# Substitutions in a nanobody against a Bacillota amino acid-binding protein

The target is an amino acid-binding protein from Bacillota, possibly a single domain of it.

Target sequence: MMKQLSVFAENKKGAINDITKELADANINLYALLTNDSSAFAIVRMIVSDTEKAQEILKKQYLTHLDSVLAVRVSNEVGSLNRLLEDVKECNINIDYLYTTFGWDTPQPIMLIHCEEEEELEISLKNKGYDLM

Starting nanobody, numbered sequentially along the chain: QVQLQESGGGLVQAGDSLRLSCAASGRSISNDIMGWFRQAPGKEREFVAASYDDEYVADSVKGRFTISRNNAKNTVYLQMNSLKPEDTAVYYCVAVDVFLPRLGSPDGKQDYWGQGTQVTVSS

The two are predicted to dock like this:
Amino acid sequence: MMKQLSVFAENKKGAINDITKELADANINLYALLTNDSSAFAIVRMIVSDTEKAQEILKKQYLTHLDSVLAVRVSNEVGSLNRLLEDVKECNINIDYLYTTFGWDTPQPIMLIHCEEEEELEISLKNKGYDLM
Amino acid sequence: QVQLQESGGGLVQAGDSLRLSCAASGRSISNDIMGWFRQAPGKEREFVAASYDDEYVADSVKGRFTISRNNAKNTVYLQMNSLKPEDTAVYYCVAVDVFLPRLGSPDGKQDYWGQGTQVTVSS
């Protein structure tokens, strides 16, 4: 399980620039990013080098939320994501969302998965031999 | 069908207090960011307050307005104290699913907005 920081900023031009500048000024590295917009908010989900410090800084200006996500290293081969998703389907677990990054320490793809049954899915994927972070 | 219904607006004098309510139906607000926005005539809609794990209010109303929620009643509130004529606006409630985007959800992203309630503050 990895910690994910979600930031909810008023949906105005430059919101992402402002958030990333705050992190850069605090010497916090950004490892993975997923952004979405609603009509009310820009929703920015991040994996960072220091999650608690990032939250303490950003919560002064934004709503924030800490959550956990599964981080699964997969081989960089054709079909690796599909095989992972088939194994998740066998667990009968619905994925809320997923996103990817490349490892900041290795060249392997990392799949970041959010679902309600994260602990159950983590155990199942470990039993199937996946490399979980 | 998700619906948000604001209430509690009206005409008041400067210095008065009002409490706005927003009752949600059709979904639980437990995992939603609940927010208040306002729009004065001829101006763009502006952020007022939002609630999720914490509460956050715009600088222009800090110290005067408080947002709160009751998840069991599926309702969010805006307590407005020390009202000023510049607070005159239509106030809108919004609900945003904190887990957007969702795979398998119809058409993805949904903010749910109320119809608004008028607050008028006279001198």

All structures and binding outcomes here are computed predictions, not measurements.

## F99R

What happens when the binder's Phe99, in CDR3, becomes arginine? Binding is predicted to strengthen, and this design becomes the current lead. Phenylalanine lies against target His114, whereas arginine rests on target Asp96 and forms a salt bridge with Glu116. Positive charge probably suits this acidic patch, although binder Arg102 loses its own bridge to Asp96.

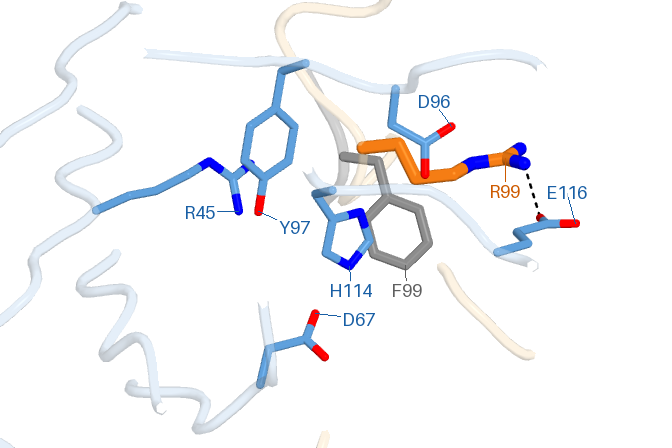
F99R near target Asp96, His114 and Glu116, with the old side chain gray, the new one orange and the target blue. Dashes in these pictures mark polar contacts in a single prediction; only those that persist from model to model count as bonds in the text.

## L100M

Does methionine in place of the binder's neighboring Leu100 matter? No change in binding is expected, so leucine stays. Its backbone hydrogen bond to target Arg45 disappears in the variant, and the flexible methionine only grazes Asn36, Arg45 and Tyr97. The contacts do not explain why this costs nothing.

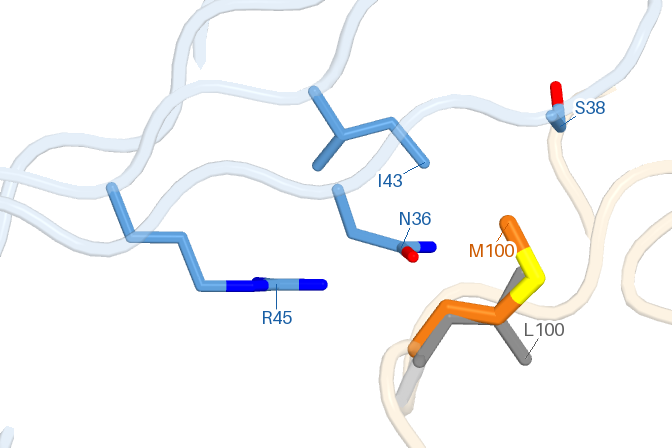
L100M with target Asn36, Ser38, Ile43 and Arg45.

## I33P

How does proline fare at binder position 33, in CDR1? It is expected to hurt and is dropped. Isoleucine spans target Phe8, Phe41 and Leu63, but proline reaches only Phe8. Poorer coverage of this hydrophobic patch is a likely cause, and CDR3's backbone hydrogen bonds also rearrange.

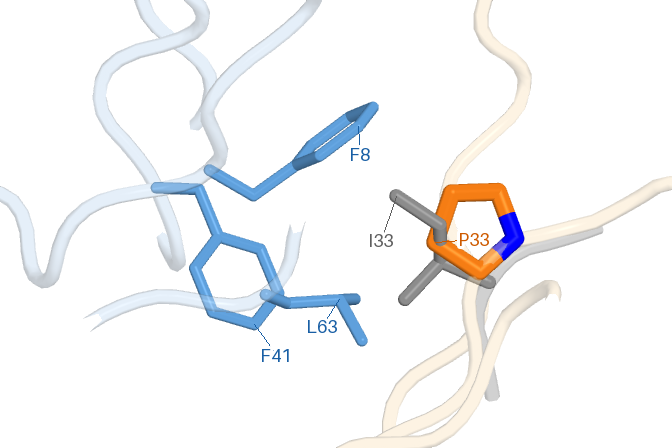
I33P with target Phe8, Phe41 and Leu63.

## Y56I

What if isoleucine replaces the binder's Tyr56, in CDR2? The substitution is predicted to be advantageous and joins the current lead. Tyrosine touches target Gln61 and hydrogen-bonds to its backbone; isoleucine gives up that bond but lies against both Gln61 and Leu63. A smaller side chain may let the binder settle better: its Ala50 now meets target Phe41, and its Arg102 regains the Asp96 salt bridge.

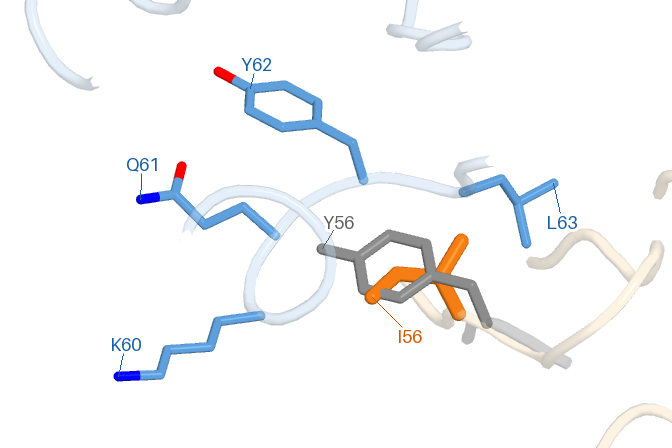
Y56I beside target Lys60, Gln61, Tyr62 and Leu63.

## V98Q

What does polar glutamine do in place of the binder's Val98, in CDR3? It is predicted to be tolerated, without gain, and valine remains. Both residues touch target Phe8 and hydrogen-bond to Arg45 through their backbone, which may be why the side chain matters little.

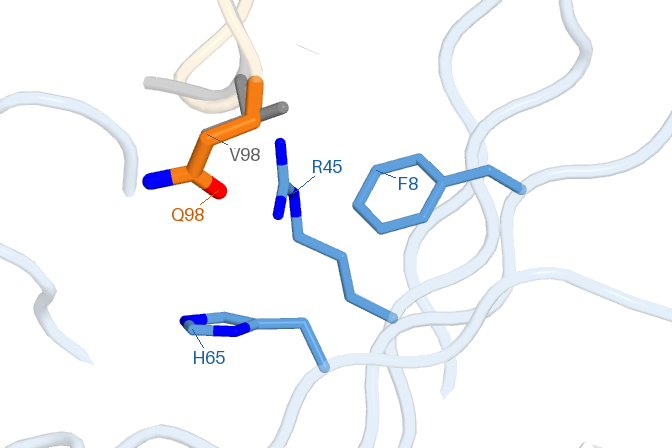
V98Q with target Phe8, Arg45 and His65.

## L100F and D111E

What comes of enlarging both Leu100 and Asp111 in the binder's CDR3? Together, the substitutions are expected to help, and both are carried forward. Phe100 keeps leucine's backbone bond to target Arg45 and adds packing against Asp37, Ser38 and Ile43. Glu111 preserves aspartate's hydrogen bonds to the target's Ser38, Ser39 and Ala40 loop. The ring's added surface is a plausible benefit, but neither substitution can be credited alone.

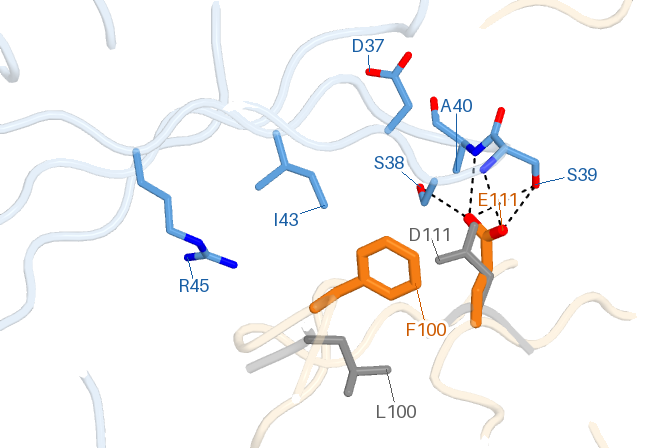
L100F and D111E with target Asp37, Ser38, Ser39, Ala40, Ile43 and Arg45.

## S51K

Does lysine change anything at the binder's Ser51, in CDR2? Predicted binding holds steady, and the current lead stands. Serine and lysine both merely brush target Leu63, so the new charge seems to find no partner.

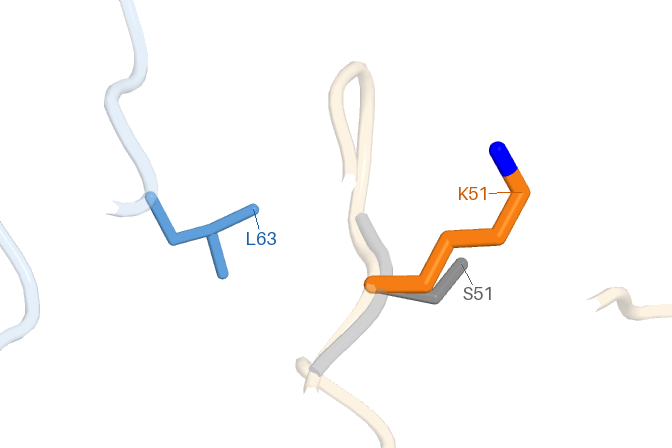
S51K near target Leu63.

## I33V

What follows from shortening the binder's Ile33 to valine? This is predicted to strengthen binding, and valine enters the current lead. It covers the same target residues, Phe8, Phe41 and Leu63, while binder Val98 recovers a contact with Phe8. Losing one carbon perhaps gives a snugger hydrophobic fit.

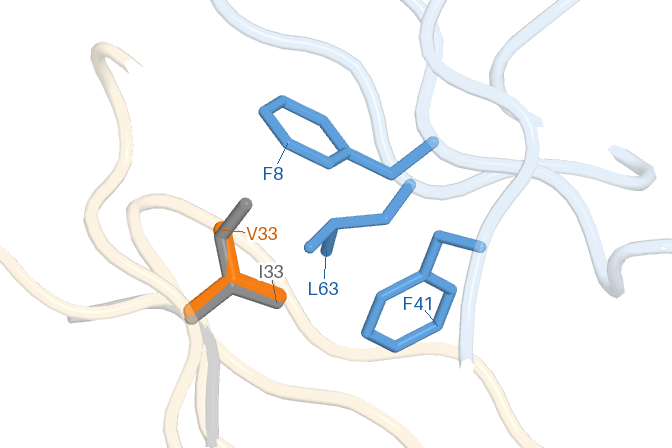
I33V against target Phe8, Phe41 and Leu63.

## E55L

How does leucine compare with the binder's Glu55, in CDR2? It is expected neither to help nor to hurt, so glutamate stays. Each makes only glancing contact with target Leu63, apparently too little for hydrophobicity to count.

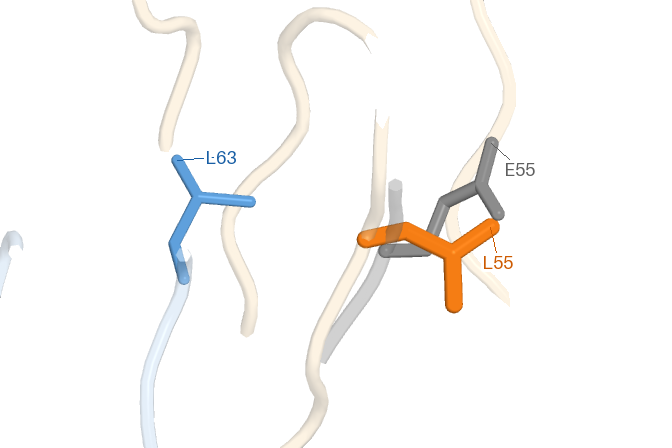
E55L near target Leu63.

## R102K

Can lysine stand in for the binder's Arg102, in CDR3? The swap is predicted to be neutral and is not adopted. Lysine still lies against target Asp96 but lacks arginine's salt bridge. Binder Arg99 takes over that bridge, which may compensate.

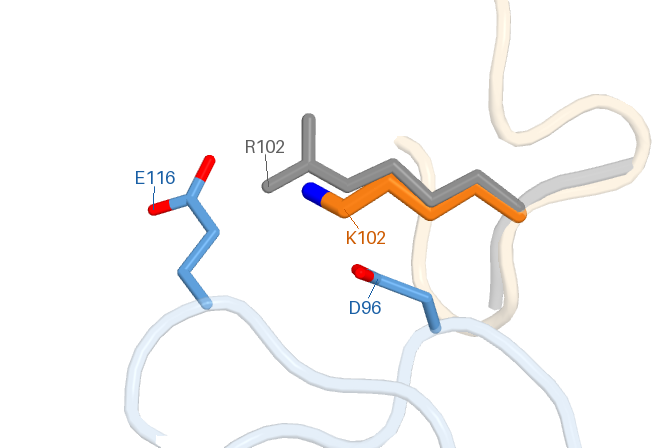
R102K with target Asp96 and Glu116.

## S51I

What about isoleucine at binder position 51? Binding is predicted to stay about the same, and serine is retained. Like serine, isoleucine scarcely reaches target Leu63, so its hydrophobic surface appears to go unused.

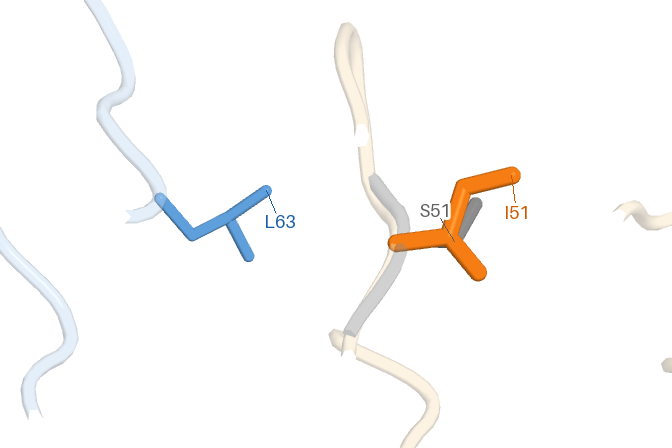
S51I near target Leu63.

## E111S

What happens if the binder's Glu111 shrinks to serine? The substitution is predicted to be damaging and is discarded. Glutamate hydrogen-bonds to target Ser38 and Ser39 and to the backbone of Ser39 and Ala40, whereas serine hardly touches this loop. A carboxylate can accept bonds from several donors at once, which a short hydroxyl side chain probably cannot match.

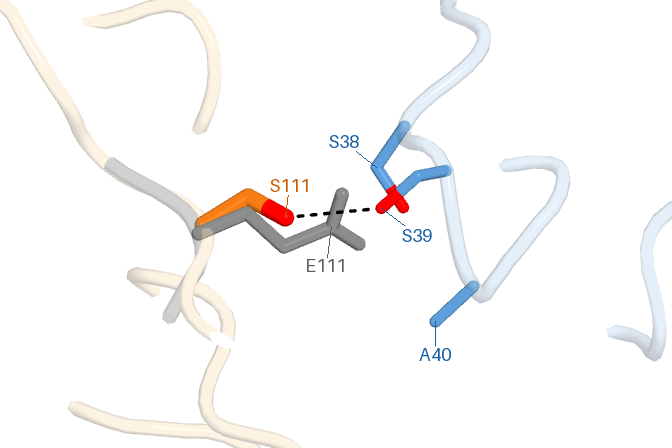
E111S at the target loop of Ser38, Ser39 and Ala40.

## I56S

How does serine do in place of the binder's Ile56? It is predicted to be tolerated, and the current lead is unchanged. Isoleucine by now rests on target Gln61, Tyr62 and Leu63; serine keeps the latter two and hydrogen-bonds to the Gln61 backbone. Tyrosine also makes that bond, so avoiding its bulk may matter more here than polarity.

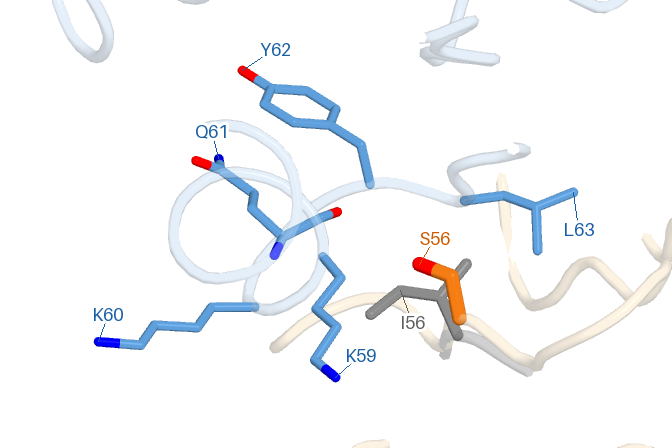
I56S beside target residues Lys59 through Leu63.

## F100Q

What does exchanging the binder's Phe100 for glutamine do? It is predicted to weaken binding, so phenylalanine stays. Packing against target Asp37, Ser38 and Ile43 vanishes along with the backbone bond to Arg45, leaving only faint contact with Arg45, Asp96 and Tyr97. Methionine loses that bond without predicted harm, so losing the ring's packing is the likelier cause.

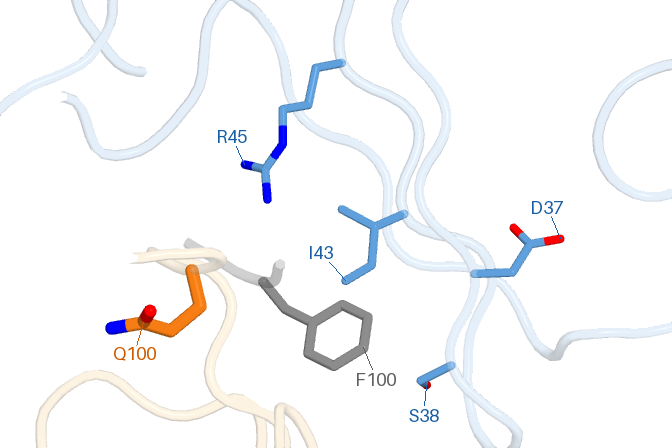
F100Q with target Asp37, Ser38, Ile43 and Arg45.

## V33A and E111K

How does a design fare with alanine at binder position 33 and lysine at 111? The pair is expected to hurt severely, and neither is kept. Ala33 holds target Phe8 but loses valine's contacts with Phe41 and Leu63. Lys111 abandons glutamate's hydrogen bonds and finds no stable partner, as might be expected of a donor facing other donors. Their shares of the damage cannot be separated.

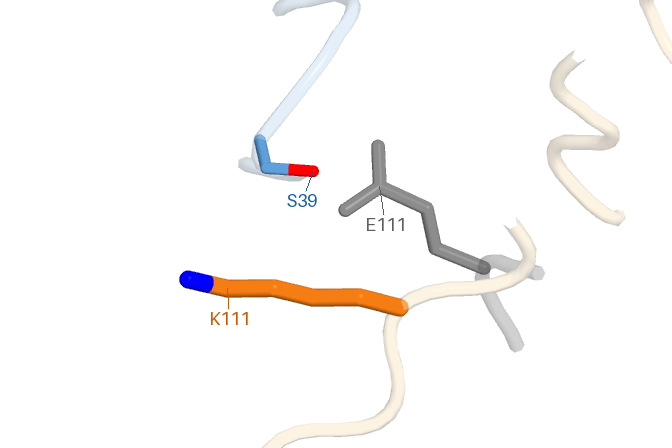
E111K near target Ser39, with the earlier binder overlaid on the new pose.

## A50H

What if histidine replaces the binder's Ala50, in CDR2? Predicted binding weakens, and alanine remains. Alanine touches only target Phe41, while histidine also reaches Phe8 and Leu63. However, binder Phe47 loses its backbone hydrogen bond to target Glu10, and binder Val98 and Leu103 lose contacts too. The larger, polar ring may crowd this hydrophobic patch.

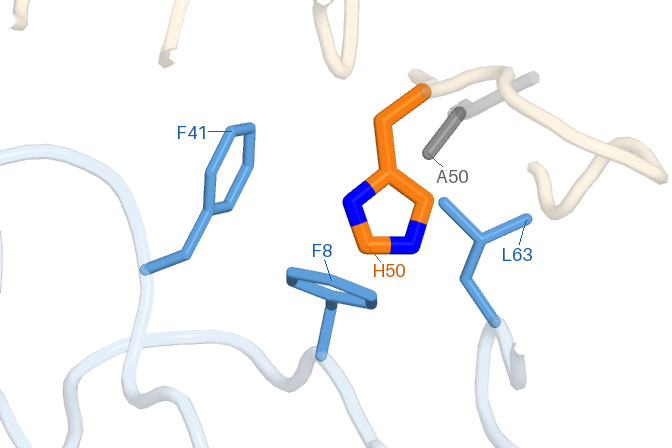
A50H against target Phe8, Phe41 and Leu63.

## S51Y

How does tyrosine behave at binder position 51? It is predicted to be damaging and is left out. Like serine, it only skims target Leu63, but the bond from binder Phe47 to target Glu10 and the bridge from binder Arg102 to target Asp96 disappear. Since lysine and isoleucine are tolerated, the broad ring may disturb the binder indirectly.

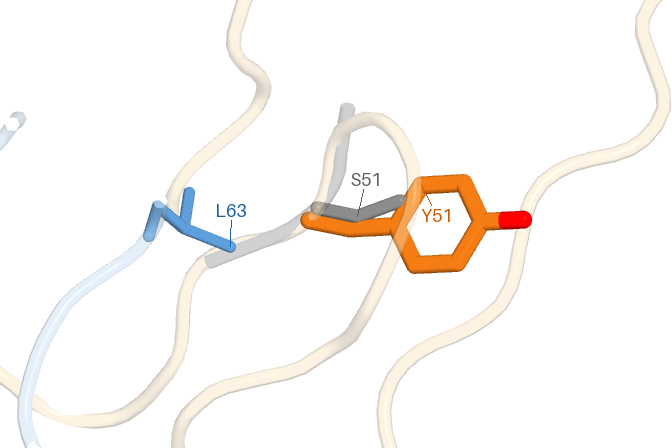
S51Y near target Leu63.

## The resulting nanobody

The best design carries I33V, Y56I, F99R, L100F and D111E. It is predicted to bind far better than the starting nanobody, with a confidently modelled interface.

Final sequence: QVQLQESGGGLVQAGDSLRLSCAASGRSISNDVMGWFRQAPGKEREFVAASYDDEIVADSVKGRFTISRNNAKNTVYLQMNSLKPEDTAVYYCVAVDVRFPRLGSPDGKQEYWGQGTQVTVSS

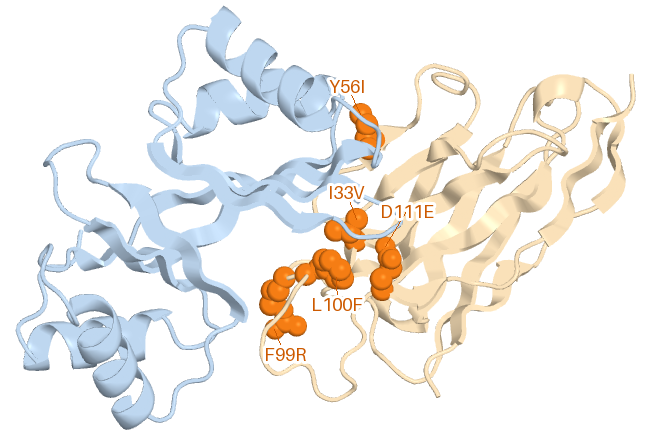
The final complex, with the target pale blue, the binder pale orange and the side chains that differ from the start as orange spheres.

## What this target wants from a binder

On the target's hydrophobic strand surface of Phe8, Phe41 and Leu63, the predictions favor compact nonpolar side chains: valine at binder position 33 and alanine at 50. The binder's Phe37, Phe47 and Val96, never varied here, also cover Phe41. At the nearby edge, position 56 does best with something smaller than tyrosine, either isoleucine or serine.

In CDR3, the predictions favor an acidic residue at 111 to hydrogen-bond with the target's Ser38 to Ala40 loop, and phenylalanine at 100 against Asp37, Ser38 and Ile43. Arginine at 99 suits the target's acidic Asp96 and Glu116, supported by arginine or lysine at 102. Binder positions 55 and 98 accept the alternatives tried, without predicted gain.

The predictions argue against proline at 33, histidine at 50, tyrosine at 51, glutamine at 100, serine at 111, and the combination of alanine at 33 with lysine at 111.